Reshaping a minibinder for the Shewanella glycine cleavage system transcriptional repressor

The surface this binder covers is a pair of helices and their neighboring loops, with hydrophobic side chains set among acidic and polar ones. It belongs to the glycine cleavage system transcriptional repressor from Shewanella, and the sequence here may be one domain of that protein.

Target: MNKMFVTTVTGIVTPGVVKAMANLTREAGGEWLSSKVIKMDAWFAALMKVAIAGDKVASLQADFVQQFPELVFSFSDMAEVLSEHTRSLRFNVDCSDRPGLTREIVDILSNLDLEVEQMECNRVHVSTLGQTVFSAKLAVSVPDEISGDSIIELLENVSQDARVSLT

Starting minibinder, 85 residues: SKVTKRLVKIFRKFIKSNSGISEKERKKLLKEIEKLPKASPRQMRFIITKVYYKLKKLGGEGSPEFQELSKAFEKFIKYMKRLNQ

In silico complex, binder last:
């Protein structure tokens, strides 16, 4: 019976470390279902969703720690989940900056039980306008029956000048 | 449900009585509310959330009338989240 777990890993980046972890997973008979890798300066952090036979979970996790002793691993069990059919949709939200924009975007999505997979917010001062522009890039898990256009319409309500697009 | 019916009453009252909403916008918002009797629970949450944030954007914030509408919205969201548990 296949099980799923999420692993977090942090440490000093070395060439090929992500490839090496993927190969270890494959050699154990597992599969990376999804992954997010971020590098900042000499550090990297990654989240990986791994599916593998349940009787192989403990040995794979031990192999990660043994083969990459310079990295810090944390493992979280995800119970076997019958998931709703979802897809990842990406949105850009651009508007004049104001207090509470980030919270309001999160609140709108939370009120609809839409999961935010990734959110990147930037604020850019535009000297020629004398104002700050808020920009958000969102990755959202959306059930198949919900259209991206309906989410655009909702998010446009954060501001009179909001521009929201699917990317 | 009774929570939803009360919310609809409060929303309809606010939409009809607020002088800051153009007649064009008033018509659109009332049309959205009219979809609720045939809406699924998920569609209902979308419609109500859309209408709420549209009303907030149009400048109702801070008035006693908007505070009543905001409390009704919060009760609706709490009710819907409890049903998902």
């Amino acid at each position: 019976m296949n099980k799923m777990f999420v692993t977090t890993v942090t440490g000093i980046v070395t060439p090929g470390v992500v490839k090496a972890m993927a190969n270890l997973t494959r050699e154990a008979g597992g599969e990376w279902l999804s992954s997010k890798v971020i590098k900042m300066d000499a550090w990297f952090a990654a989240l990986m969703k791994v599916a593998i036979a349940g009787d192989k979970v403990a040995s794979l996790q031990a192999d990660f720690v043994q083969q990459f002793p310079e990295l810090v691993f944390s493992f979280s069990d995800m119970a076997e989940v019958l998931s709703e059919h979802t897809r990842s949709l990406r949105f850009n939200v651009d508007c004049s900056d104001r207090p509470g924009l980030t919270r309001e975007i999160v609140d709108i999505l939370s009120n609809l039980d839409l999961e935010v997979e990734q959110m990147e917010c930037n604020r850019v001062h535009v000297s020629t306008l004398g104002q700050t522009v808020f920009s958000a890039k969102l990755a959202v898990s959306v059930p198949d029956e919900i259209s991206g256009d309906s989410i655009i319409e909702l998010l446009e309500n954060v501001s009179q000048d909001a521009r929201v697009s699917l990317t | 449900s009774k929570v939803t019916k009360r919310l609809v009453k409060i929303f309809r009252k606010f939409i009809k009585s607020n002088s800051g909403i153009s007649e064009k916008e008033r018509k659109k918002l009332l049309k959205e509310i009219e979809k609720l009797p045939k809406a699924s629970p998920r569609q209902m949450r979308f419609i109500i959330t859309k209408v709420y944030y549209k009303l907030k954007k149009l400048g109702g914030e801070g008035s006693p009338e908007f505070q009543e509408l905001s409390k009704a919205f919060e009760k609706f969201i709490k009710y819907m989240k409890r049903l998902n548990q």

The structures are modeled, so read every effect on binding as a prediction, not a measurement.

The target's Ile108, Leu112, Ile146 and Leu154 supply hydrophobic surface, while Asp113, Glu145 and Glu153 supply negative charge. The binder meets them with helix 3, flanked by helix 4. Mutations always refer to the binder, and each mutant is compared with the template, the best design so far.

What does Phe46Met do in helix 3? Result: predicted binding is essentially unchanged. Phenylalanine rests against the target's Leu112, Ser150 and Leu154, whereas methionine keeps Leu112 and trades the others for Ile146. A flexible hydrophobic chain apparently serves as well as the ring. The template stays.

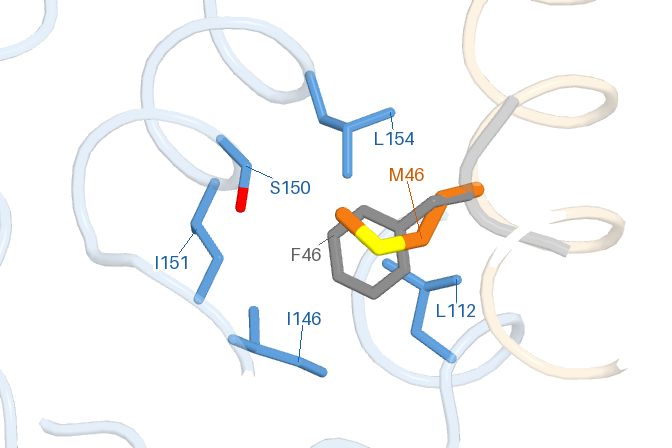
Phe46Met near the target's Leu112, Ile146, Ser150 and Leu154, with the old side chain gray, the new one orange and target residues blue. Here and below, any dashes link polar atoms that lie close in one sampled model; the text goes by what most predictions agree on, which may be fewer bonds.

How does Tyr53His, further along helix 3, fare? Result: predicted affinity falls, and the mutation is dropped. Histidine still touches the target's Ile108 and adds a hydrogen bond to Asn111, but gives up tyrosine's contact with Glu104. The binder also loses Lys56's salt bridge to Glu104 and Lys57's hydrogen bond to Asn157. In this template, those losses may outweigh new packing by its Thr49 and Phe73.

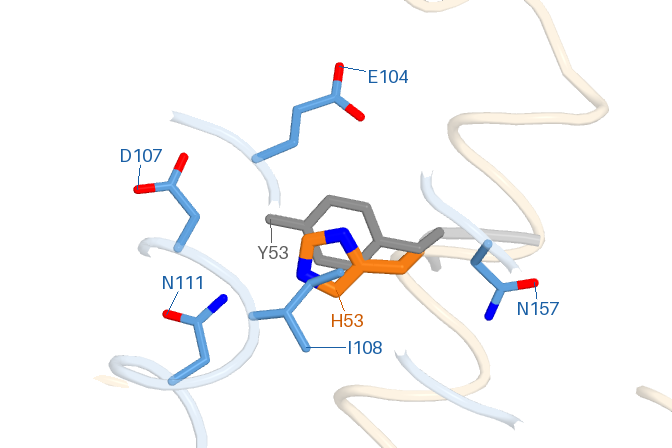
Tyr53His with the target's Glu104, Ile108, Asn111 and Asn157.

Does Lys31Arg in helix 2 matter? Result: predicted binding holds level, so lysine stays. Neither side chain makes lasting contact with the target, and the swap preserves the charge.

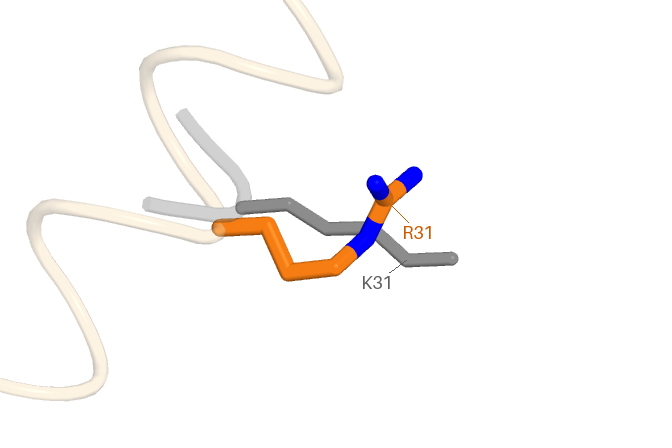
Lys31Arg, with no target residue near enough to draw.

What comes of combining Gln43Ile, Phe46Leu and Lys54Thr in helix 3 with Leu69Ile in helix 4? Result: predicted affinity rises, making this the template. Ile43 reaches the target's Glu145, which glutamine did not, and Leu46 nestles against Leu112, Ile146 and Ser150. Thr54 hydrogen-bonds to Asn157, where lysine only rested against it. Position 69 stays off the interface. The binder's Ser40 and Tyr53 also gain hydrogen bonds, to Glu145 and Asn111 respectively. No single mutation can be credited.

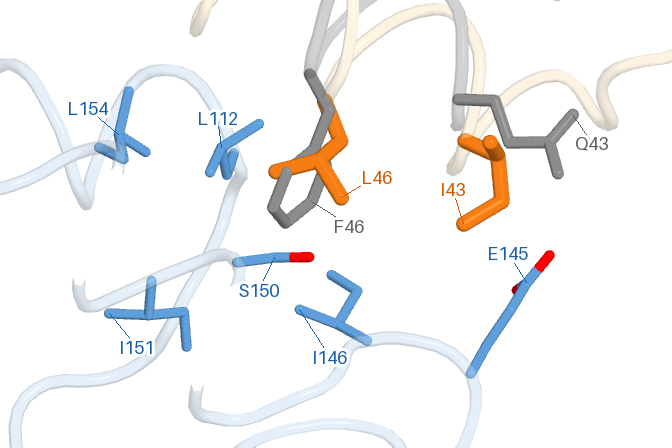
Phe46Leu and Gln43Ile beside the target's Leu112, Glu145, Ile146 and Ser150.

What about Ser40Gln and Gln85His in loops, together with Arg45Val and Thr54Glu in helix 3? Result: predicted binding is sharply reduced, and the set is discarded. Val45 still touches the target's Leu112 but cannot reproduce arginine's salt bridge to Asp113 or its hydrogen bond to the Asn111 backbone. Gln40 loses the hydrogen bond to Glu145, and Glu54 only grazes Asn157. Position 85 makes no steady contact either way. Removing positive charge and adding negative charge probably suits this acidic surface poorly, though the effects cannot be separated.

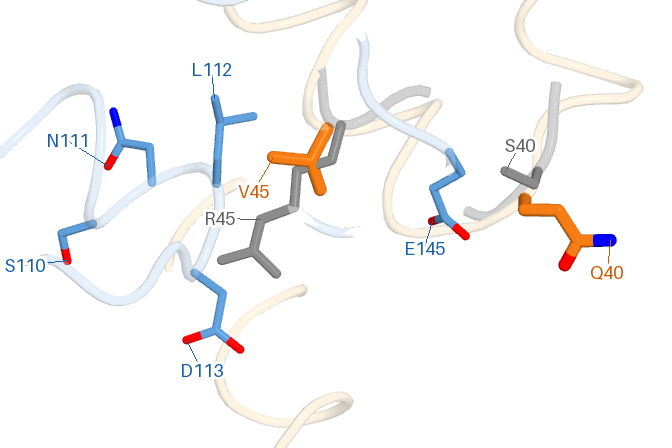
Arg45Val and Ser40Gln with the target's Asn111, Leu112, Asp113 and Glu145.

Does Lys81His in helix 4 make a difference? Result: the change is computed to be about neutral and is not kept. Lysine hydrogen-bonds to the target's Ser110, which the shorter histidine hardly reaches. Salt bridges from the binder's Arg42 to Glu145 and Arg45 to Asp113 also disappear. The contacts do not explain why this costs so little.

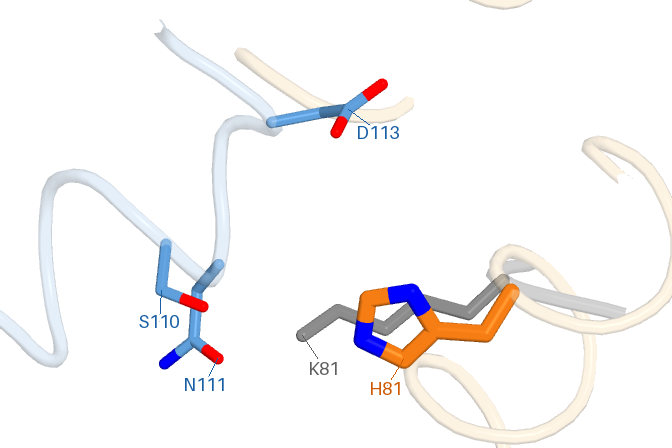
Lys81His near the target's Ser110, Asn111 and Asp113.

What happens with Arg42Leu, early in helix 3? Result: predicted binding is improved, and Leu42 enters the template. Arginine forms salt bridges with the target's Glu84 and Glu145 while lying against Pro143, Glu145 and Ile146. Leucine keeps only the packing. Exposed salt bridges often contribute little because water competes for the charges, so a compact hydrophobic group may suit this spot better.

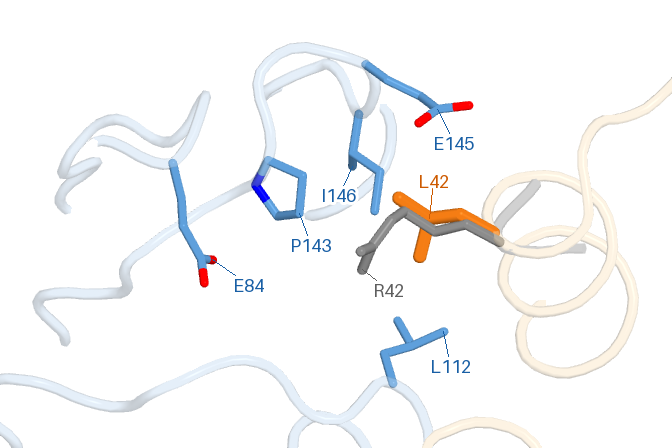
Arg42Leu among the target's Glu84, Pro143, Glu145 and Ile146.

And Leu46Thr, one helical turn along? Result: this is computed to be unfavorable, so leucine stays. Leucine sits against the target's Leu112 and Ile146, while threonine merely brushes them and Ser150. The binder's Ser40 also loses its hydrogen bond to Glu145. Threonine is probably too small and polar for a space that phenylalanine, methionine and leucine can all occupy.

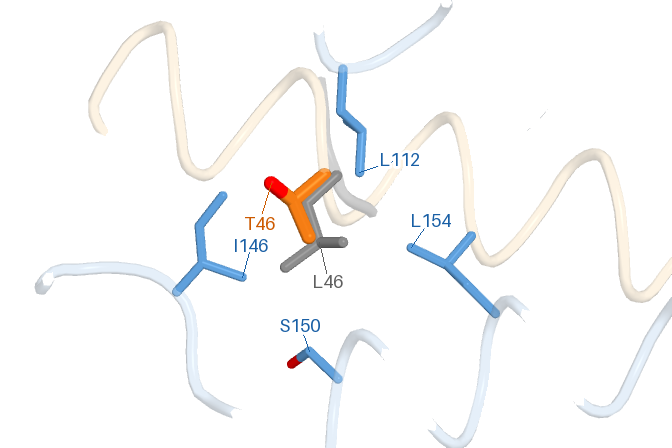
Leu46Thr facing the target's Leu112, Ile146, Ser150 and Leu154.

How does Pro37Ala in helix 2 work alongside Lys57Arg in helix 3? Result: predicted affinity stays about the same, and neither is adopted. Position 37 has no stable target contact before or after. Arginine repeats lysine's role, hydrogen-bonding to the target's Asn157 and lying against Asn157 and Gln160.

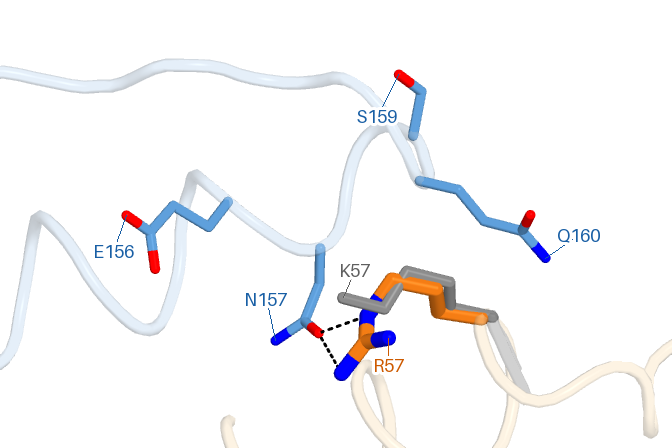
Lys57Arg near the target's Asn157 and Gln160.

What is the effect of Phe73Asn in helix 4? Result: predicted binding is reduced, and the template keeps phenylalanine. The ring leans on the target's Asn111, which the smaller asparagine scarcely meets. The binder's Thr49 gains a hydrogen bond to Asn111, but its Ser40 loses the one to Glu145. Even a polar target residue, it seems, can benefit from a broad nonpolar neighbor.

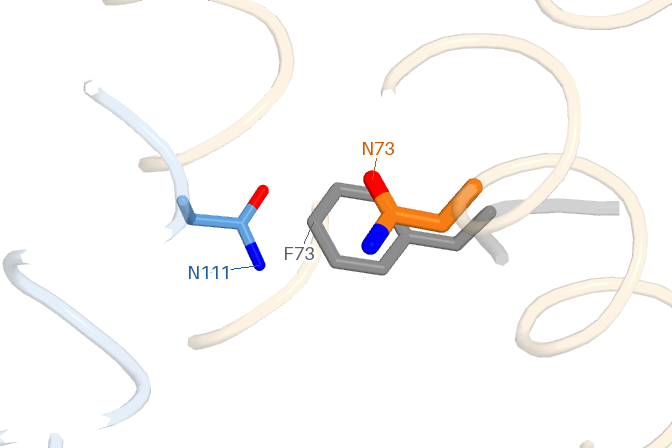
Phe73Asn next to the target's Asn111.

What does Lys57Arg do alone? Result: predicted binding is again unchanged, and lysine remains. Contacts with the target's Asn157 and Gln160 are preserved, and the binder's Thr49 picks up Leu154 without evident benefit. Either long, basic side chain appears to serve.

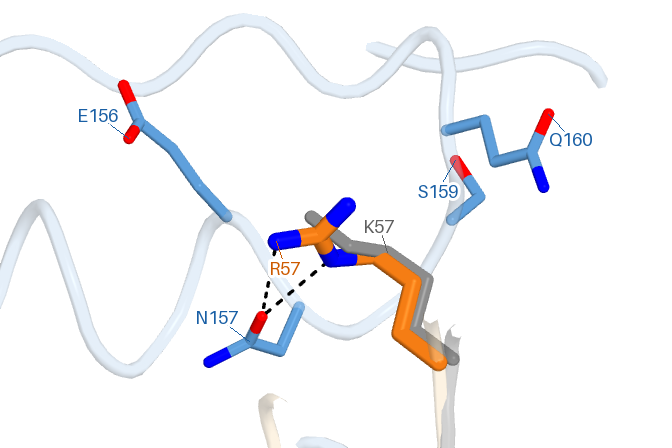
Lys57Arg with the target's Glu156, Asn157, Ser159 and Gln160.

How do Lys50Leu in helix 3 and Lys81Arg in helix 4 fare together? Result: the pair is computed to be favorable and joins the template. Leu50 gives up lysine's salt bridge to the target's Glu153 and instead packs against Glu153 and Leu154, while the binder's Lys28 takes over the salt bridge. Arg81 retains hydrogen bonds to Ser110, including its backbone, and adds a salt bridge to Asp113. Better hydrophobic cover, the added charge pairing or both could be responsible.

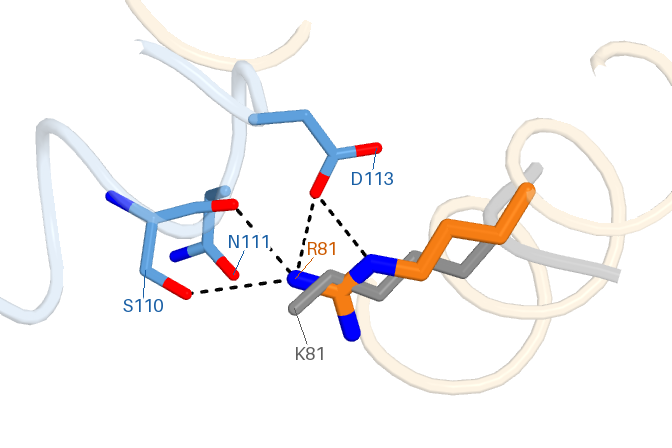
Lys81Arg beside the target's Ser110, Asn111 and Asp113.

What does Tyr53His do in the present template? Result: predicted affinity rises, and His53 is carried forward. Both rings touch the target's Ile108, Leu154 and Asn157 and hydrogen-bond to Asn111. The binder's Arg45 and Arg81 gain packing against Asp113. Unlike the earlier attempt, the swap costs no Glu104 contacts or hydrogen bond to Asn157, which may explain the reversal. A mutation's value can depend on its surroundings.

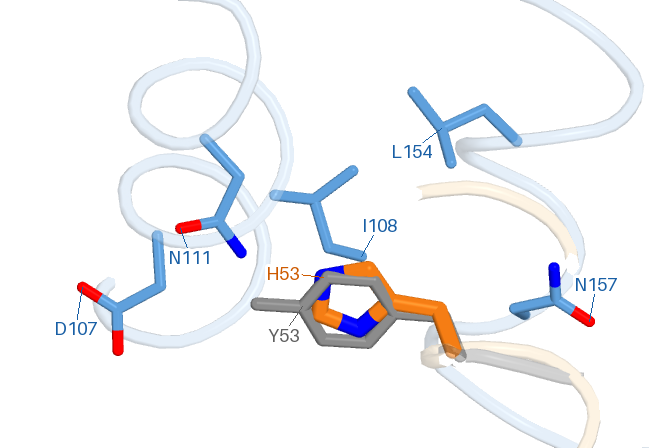
Tyr53His among the target's Ile108, Asn111, Leu154 and Asn157.

What follows from Lys28Arg in helix 2, Arg45Lys in helix 3, and Ile77Leu and Arg81Glu in helix 4? Result: predicted affinity falls steeply, so the template stands. Arg28 maintains the salt bridge to the target's Glu153, and Leu77 still touches Asn111. Lys45 pairs with Asp113 but loses the hydrogen bond to the Asn111 backbone. Glu81 lets go of both Ser110 and Asp113. Placing an acid near Asp113 is a plausible cause, although it is not tested alone.

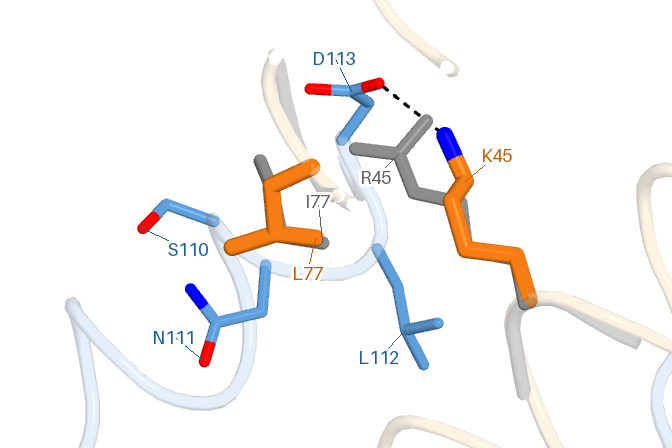
Arg45Lys and Ile77Leu near the target's Ser110, Asn111, Leu112 and Asp113.

What about Lys28Leu, Leu42Tyr, Leu46Glu and Ile77Leu, spread over the same helices? Result: predicted binding is greatly reduced, and none is kept. The mutant has no reliably modeled placement on the target, so its contacts are unknown. Leu28 cannot form lysine's salt bridge to the target's Glu153, Tyr42 brings more bulk to the Pro143 site, and Glu46 would put a charge against Leu112 and Ile146. Burying that charge seems especially costly, but the blame cannot be assigned.

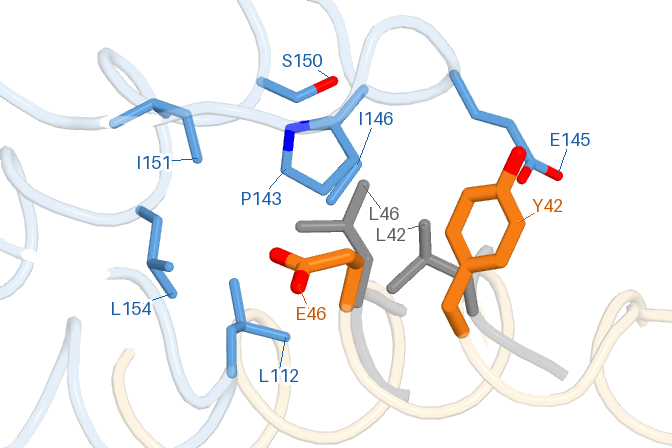
Leu42Tyr and Leu46Glu, laid onto the earlier design's pose, with the target's Leu112, Pro143, Glu145 and Ile146.

The best design carries Arg42Leu, Gln43Ile, Phe46Leu, Lys50Leu, Tyr53His, Lys54Thr, Leu69Ile and Lys81Arg. Its predicted binding is much improved over the start, and its interface is modeled with confidence.

Final sequence: SKVTKRLVKIFRKFIKSNSGISEKERKKLLKEIEKLPKASPLIMRLIITLVYHTLKKLGGEGSPEFQEISKAFEKFIKYMRRLNQ

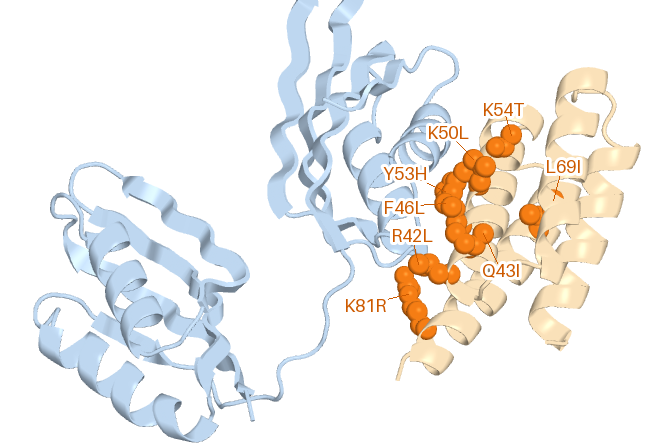
The whole final complex, with the target pale blue, the binder pale orange and side chains that differ from the start as orange spheres.

For this target, the predictions favor a hydrophobic stripe along the binder's helix 3. Leu42, Leu46 and Leu50, assisted by Thr49, cover the target's Pro143, Leu112, Ile146 and Leu154. His53 combines packing on Ile108 with a hydrogen bond to Asn111, though it is favored over tyrosine only in the later template. From helix 4, Phe73 and Ile77 supply nonpolar bulk against Asn111.

Around that stripe, the favored designs offer basic and hydrogen-bonding groups: Arg45 and Arg81 for the target's Asp113 and nearby backbone, Lys28 for Glu153, Ser40 for Glu145, and Thr54 plus lysine or arginine at 57 for Asn157. The predictions argue against small polar residues at binder positions 46 and 73. Less certainly, since the evidence comes from combined mutations, they also discourage replacing Arg45 or putting acids at 46, 54 and 81.